Engineer: The target is a DUF1330 domain-containing protein: MCYNSEQCSSPSADQFPGKEETDMSAYLITDVEITDESLYAQFREQVTPVIESHGGRFVARGGEIEVNEGAWAPKRIAIMEFDSMERIRSFLASPEFKALNDIRTRSSNINIVLVDGV

The starting binder is this nanobody: EVQLVESGGGLVQPGRSLTLSCAASGFTVRNYFMGWYRQAPGKQRELVAAISLYGNYYADSVKGRFTISRDNAKNSIYLQMNSLRPEDTALYYCALKDLRKIDYDPNEADYWGQGTQVTVSS

In silico complex, binder last:
């Protein structure tokens, strides 16, 4: 009876259909330097539902960082898992995300990387 | 009851301007992602411009010509359309999205007005 045929397309997989054959999770990884705490908090509040509505799932968000080796000195890391690179690109291109560009750039310097998972 | 009522459509010559208005009731426009969509005959409906608490969005085809704005005291949003072209001819809809809704669909608005026709013709 489920209307959730979108969610039931691959019942053989436990929780995440689409991991068979060519489908892989994809990851949106950010390293954020916050330059205005109050504005960034507003951005974070507004962007969170946009990420989630595009299927983004937080794997890490601002947890304690331990630099073990190398010159990279990240400030604040977030890792978000999506079902595909296409879903990430859809989020980044969405009107909802683009409407937040000004508050994002006034509140932070963000490095953004997209990477296919295995 | 959420209601969205558009007005301001009409027949205009190319190069002229129109202002569309959308009066909202049953909610506060400041609190939502709201926008103007348009549907030309035989085409899919497309988002033209949107406004949120902290920023605006414009489709590439209208950047520089159209401006969306909000008047919180009148609980209304507006679309100023300048330098109109025949390809801007469409039925224009005011719509809103509730980004915090559990069943949020990024490709669909949650509420729609009835639409106002804009026709740009010589």
């Amino acid at each position: 009876m489920c209307y959730n045929s979108e969610q039931c397309s691959s019942p053989s997989a436990d929780q995440f259909p689409g991991k068979e054959e060519t489908d892989m999770s994809a990851y949106l990884i950010t390293d954020v330097e916050i330059t205005d705490e109050s504005l960034y908090a507003q951005f974070r509040e507004q962007v969170t539902p946009v990420i989630e509505s595009h299927g983004g799932r937080f794997v890490a968000r601002g947890g304690e960082i331990e630099v073990n080796e190398g010159a990279w000195a990240p400030k604040r890391i977030a890792i978000m898992e999506f079902d595909s690179m296409e879903r990430i690109r859809s989020f980044l291109a969405s009107p909802e995300f683009k409407a937040l560009n000004d508050i994002r750039t006034r509140s932070s310097n963000i490095n953004i990387v997209l990477v296919d998972g295995v | 009851e959420v209601q969205l009522v558009e007005s301001g459509g009409g027949l205009v010559q190319p190069g002229r301007s129109l202002t569309l208005s959308c009066a909202a009731s049953g909610f506060t426009v400041r609190n939502y992602f709201m926008g103007w969509y348009r549907q030309a005959p035989g085409k899919q409906r497309e988002l033209v411009a949107a406004i949120s608490l902290y920023g605006n969005y414009y489709a590439d085809s209208v950047k520089g010509r159209f401006t969306i704005s909000r008047d919180n005291a009148k609980n209304s949003i507006y679309l100023q359309m300048n330098s109109l072209r025949p390809e801007d001819t469409a039925l224009y809809y005011c719509a809103l999205k509730d980004l915090r809704k559990i069943d949020y669909d990024p490709n669909e608005a949650d509420y729609w007005g009835q639409g106002t026709q804009v026709t740009v013709s010589s």

Analyst: All structures and binding outcomes here are computational predictions, not laboratory measurements.

Engineer: What happens on changing the binder's tyrosine 104 to phenylalanine, in CDR3?

Analyst: Predicted affinity is essentially unchanged, so the starting sequence remains the working design. Without its hydroxyl, the ring loses a hydrogen bond to target Glu96 and rests against target Arg87. That bond seems dispensable, or the new contact offsets it.

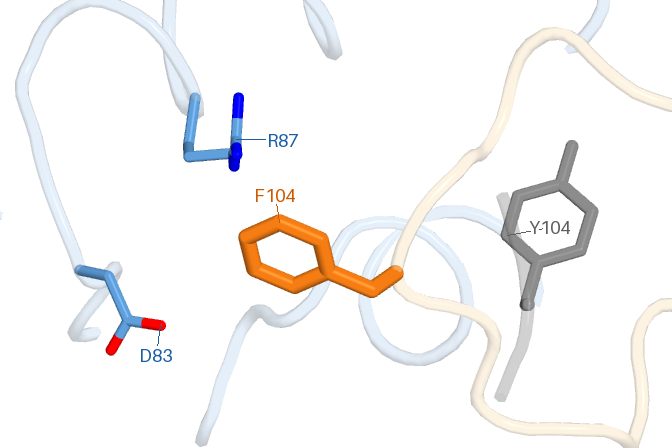
Tyrosine 104 to phenylalanine, with the old side chain overlaid in gray, the new one in orange, and target Asp83 and Arg87 in blue. Dashes in these pictures mark polar contacts in a single prediction; some don't hold up in repeat predictions, and the text doesn't count them.

Engineer: And next door, aspartate 103 to threonine?

Analyst: Predicted affinity increases, and this mutant becomes the working design. Asp103 has no stable contact, whereas Thr103 forms a backbone-to-backbone hydrogen bond with target Ser53, so the neutral, branched side chain may help by positioning the loop. Elsewhere, binder Tyr54 gains a hydrogen bond to target Glu45, binder Lys97 settles against target Glu96, and binder Tyr104 trades its Glu96 bond for contact with target Arg87.

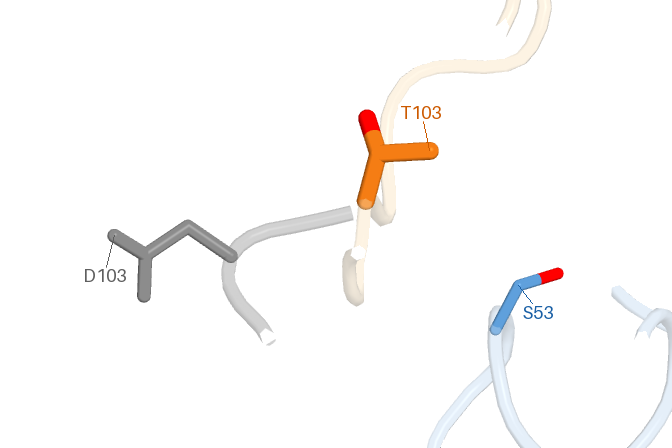
Aspartate 103 to threonine, overlaid beside target Ser53.

Engineer: How about phenylalanine 33 to leucine, in CDR1?

Analyst: Predicted affinity decreases sharply. Phe33 lies against target Pro95 and Glu96, while the leucine mutant cannot be placed reliably. Aromatic faces stack well on proline, and leucine probably cannot supply that broad, flat surface.

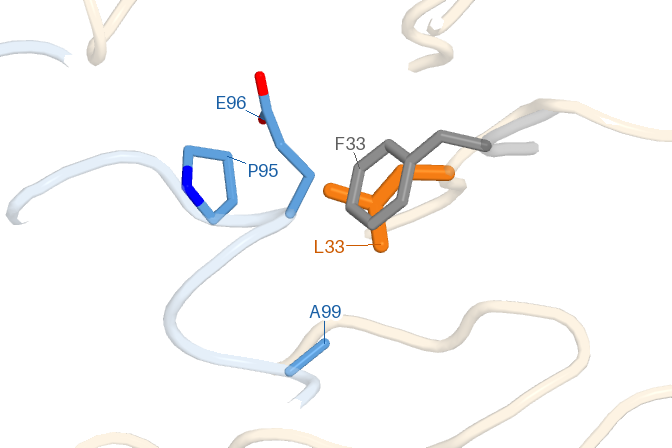
Phenylalanine 33 to leucine, with target Pro95, Glu96 and Ala99.

Engineer: In CDR2, what does tyrosine 54 to phenylalanine do?

Analyst: It decreases predicted affinity. The ring still touches target Gln42, Gln46 and Ile103, but removing the hydroxyl removes the hydrogen bond to target Glu45, which may contribute.

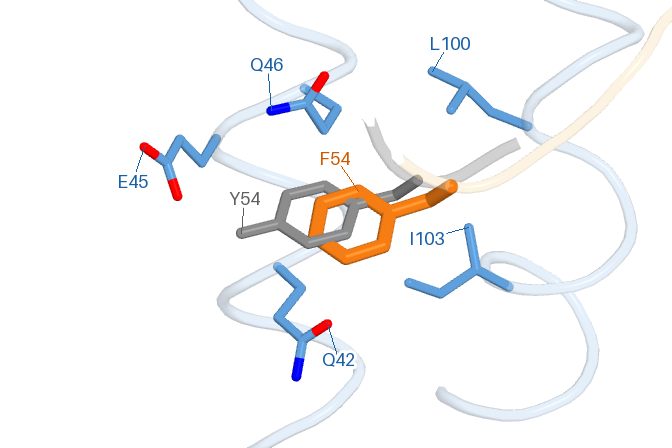
Tyrosine 54 to phenylalanine, among target Gln42, Glu45, Gln46 and Ile103.

Engineer: And tyrosine 54 to histidine?

Analyst: Predicted affinity decreases here too. The smaller, more polar ring keeps the same packing partners but does not take over tyrosine's bond to target Glu45.

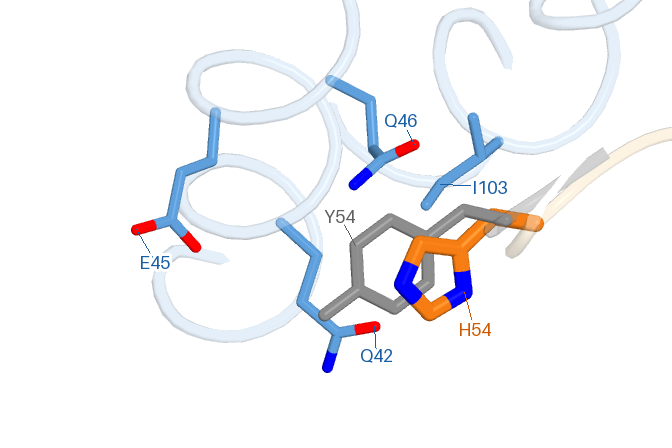
Tyrosine 54 to histidine, with target Gln42, Glu45, Gln46 and Ile103.

Engineer: What about tyrosine 54 to lysine?

Analyst: The decrease in predicted affinity is large, and no trustworthy bound arrangement emerges. Although target Glu45 is nearby, a flexible, charged side chain may be a poor fit where tyrosine covers the target's nonpolar Ile103.

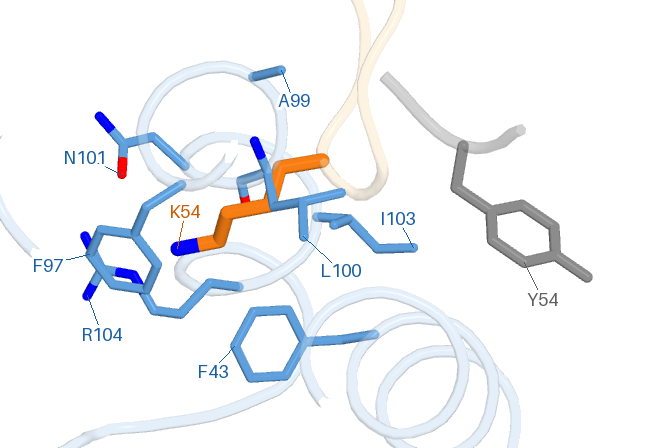
Tyrosine 54 to lysine, laid onto the working design's pose near target Ala99, Leu100 and Ile103.

Engineer: And tyrosine 54 to leucine?

Analyst: Predicted affinity holds about level, and Tyr54 stays. Leucine touches target Gln42, Gln46 and Ile103 without the Glu45 bond, and binder Tyr57 loses contact with target Ala99. The missing bond therefore cannot fully explain the phenylalanine and histidine results. Leucine may compensate through a better nonpolar fit, though the contacts do not show this.

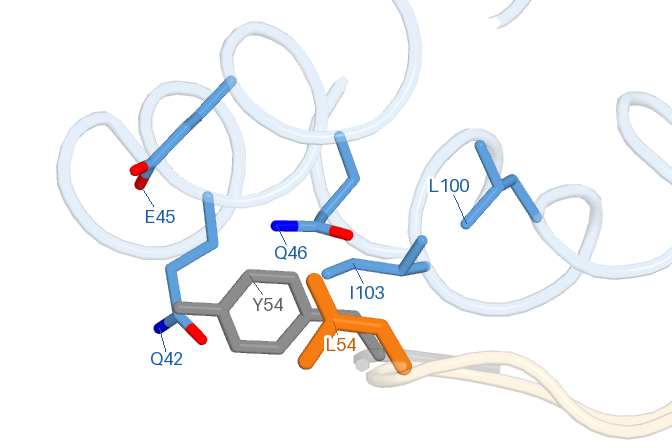
Tyrosine 54 to leucine, among target Gln42, Glu45, Gln46 and Ile103.

Engineer: How does tyrosine 57 to phenylalanine fare, also in CDR2?

Analyst: Predicted affinity decreases. Both rings lie against target Pro95, Lys98 and Ala99, so the contacts leave the hydroxyl's apparent value unexplained.

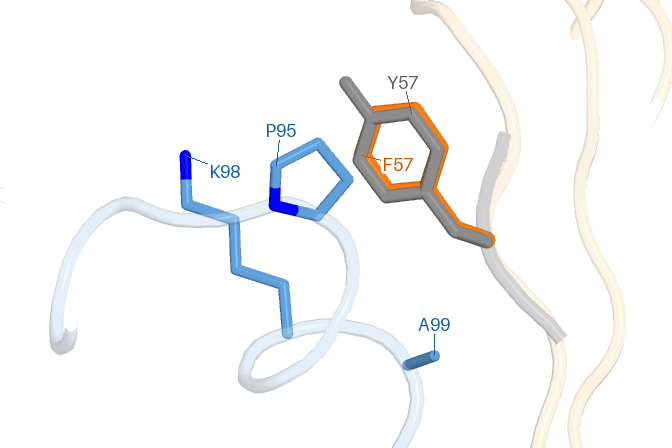
Tyrosine 57 to phenylalanine, with target Pro95, Lys98 and Ala99.

Engineer: What about serine 52 to isoleucine, in the same loop?

Analyst: This edit increases predicted affinity and joins the working design. Serine only grazes target Gln46 and Leu100, whereas isoleucine nestles against both. The larger hydrocarbon side chain probably fills spare room and shields Leu100 from water.

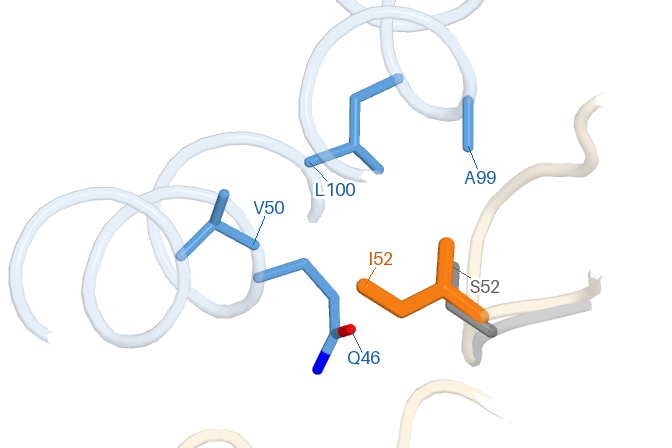
Serine 52 to isoleucine, with target Gln46, Val50, Ala99 and Leu100.

Engineer: And glycine 55 to valine, further along CDR2?

Analyst: Predicted affinity decreases steeply. Gly55 just brushes target Ala99, and with valine the binder's placement becomes uncertain. There may be no room for a side chain, or the turn may need backbone angles that favor glycine.

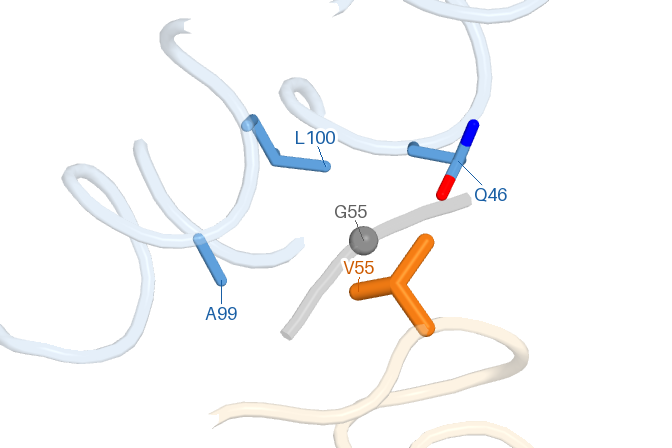
Glycine 55 to valine, near target Gln46, Ala99 and Leu100.

Engineer: What does glycine 55 to leucine give?

Analyst: Another large decrease in predicted affinity, again without a dependable pose. Leucine branches further from the backbone than valine, so the problem appears to go beyond valine's particular shape. Gly55 stays.

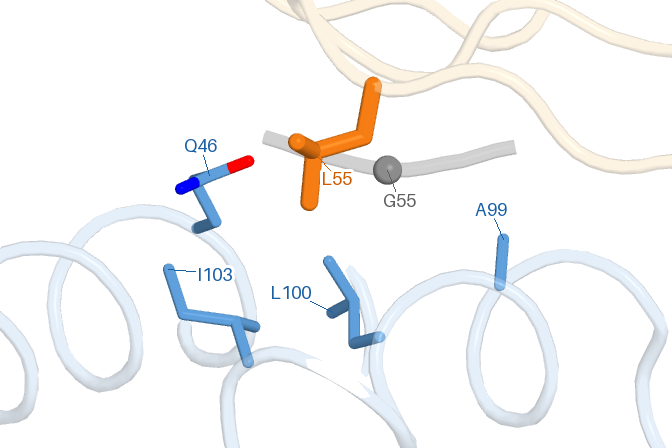
Glycine 55 to leucine, near target Gln46, Ala99, Leu100 and Ile103.

Engineer: How about isoleucine 52 to glycine?

Analyst: Predicted affinity decreases, so Ile52 is kept. Glycine gives up the packing against target Gln46 and Leu100, supporting the idea that this space needs filling. Binder Asn56 also loses its backbone bond to target Ala99, and binder Tyr104 leaves target Arg87. New contacts from binder Phe33 to target Ala99 and binder Tyr54 to target Glu45 apparently do not compensate.

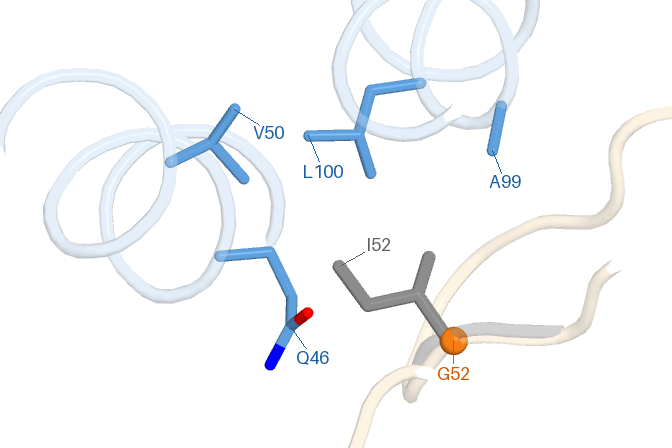
Isoleucine 52 to glycine, with target Gln46, Val50, Ala99 and Leu100.

Engineer: And its CDR2 neighbor, leucine 53 to arginine?

Analyst: Predicted affinity increases, making this mutant the working design. Arginine preserves leucine's contact with target Gln46 and adds a salt bridge to target Glu45. Its long stem can pack while its positive tip meets the acid, which likely explains the gain.

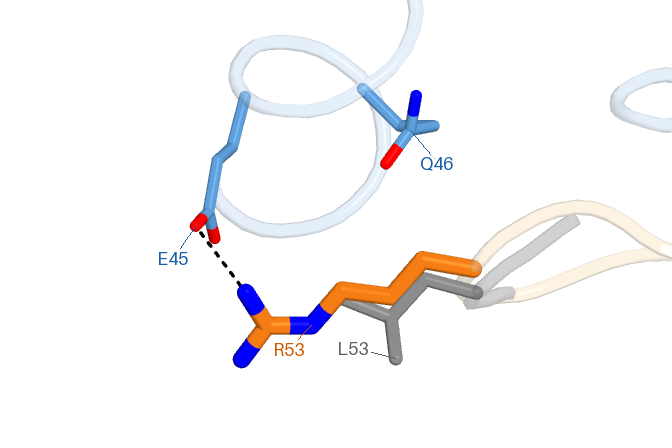
Leucine 53 to arginine, beside target Glu45 and Gln46.

Engineer: In CDR1, what comes of asparagine 31 to serine?

Analyst: Predicted affinity hardly moves, and Asn31 remains. Either small polar residue touches target Pro49, and an added contact between binder Leu99 and that proline brings no evident benefit.

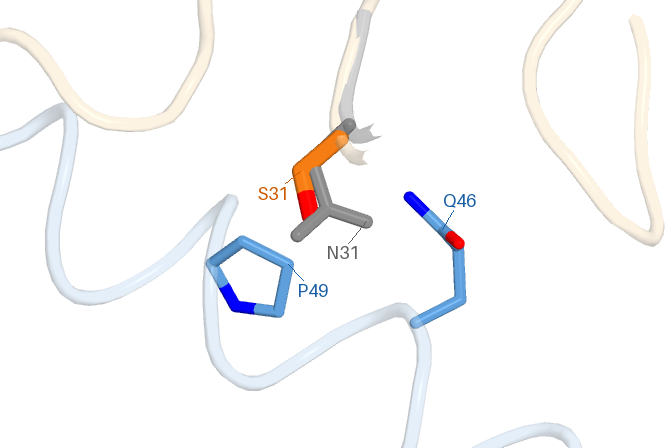
Asparagine 31 to serine, with target Gln46 and Pro49.

Engineer: What about arginine 53 to lysine?

Analyst: Predicted affinity is about the same, so the working design keeps arginine. Lysine retains the salt bridge to target Glu45 and the contact with Gln46, suggesting that a positive charge on a long side chain is what counts. Binder Tyr54 and Leu99 pick up contacts with target Gln46 and Pro49, respectively, to no clear effect.

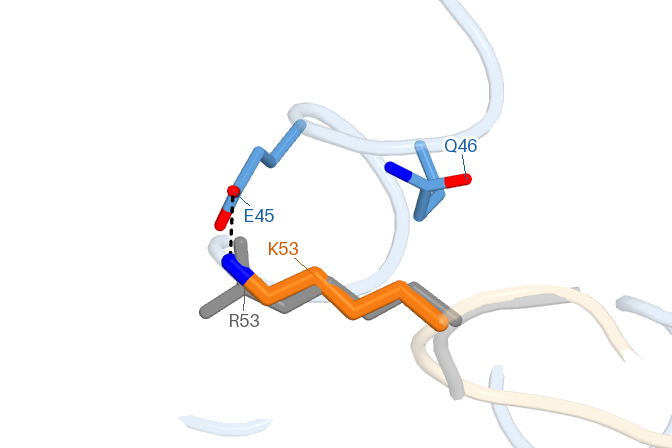
Arginine 53 to lysine, beside target Glu45 and Gln46.

Engineer: And asparagine 56 to lysine, in CDR2?

Analyst: There is no appreciable change in predicted affinity, and Asn56 stays. Both residues hydrogen-bond to target Ala99 backbone to backbone, which probably explains why the side chain can be swapped.

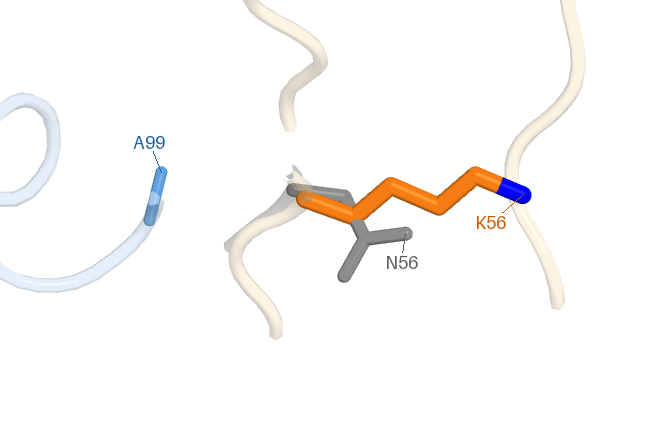
Asparagine 56 to lysine, next to target Ala99.

Engineer: Which design ranks highest overall?

Analyst: The one combining aspartate 103 to threonine, serine 52 to isoleucine and leucine 53 to arginine. Its predicted affinity increases greatly over the start, and its interface is modelled with confidence.

Its sequence is: EVQLVESGGGLVQPGRSLTLSCAASGFTVRNYFMGWYRQAPGKQRELVAAIIRYGNYYADSVKGRFTISRDNAKNSIYLQMNSLRPEDTALYYCALKDLRKITYDPNEADYWGQGTQVTVSS

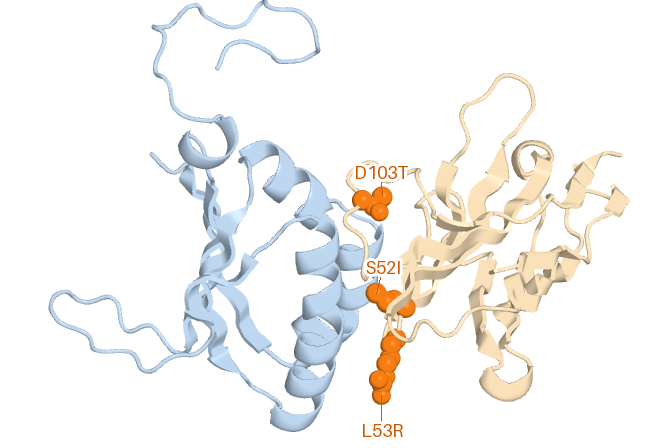
The whole complex, with the target in pale blue, the binder in pale orange and the side chains that differ from the start as orange spheres.

Engineer: What does this target want from a binder?

Analyst: The predictions favor a close fit of CDR2 against the target's helices. That means nonpolar bulk at binder position 52 against target Gln46 and Leu100, arginine or lysine at 53 to pair with target Glu45, tyrosine or leucine at 54 over target Gln42 and Ile103, and glycine at 55.

Around target Pro95, they favor the binder's aromatic Phe33 and Tyr57. The binder's framework Leu47 also touches that proline, and its Lys97 forms a salt bridge with target Glu96, though no mutant tests either. In CDR3, threonine is preferred to aspartate at 103, where the backbone meets target Ser53. Binder positions 31, 56 and 104 tolerate the replacements tried.

The predictions argue against bulk at binder position 55, leucine at 33 and lysine at 54 above all. They also disfavor phenylalanine or histidine at 54, losing the hydroxyl at 57, and a very small residue at 52.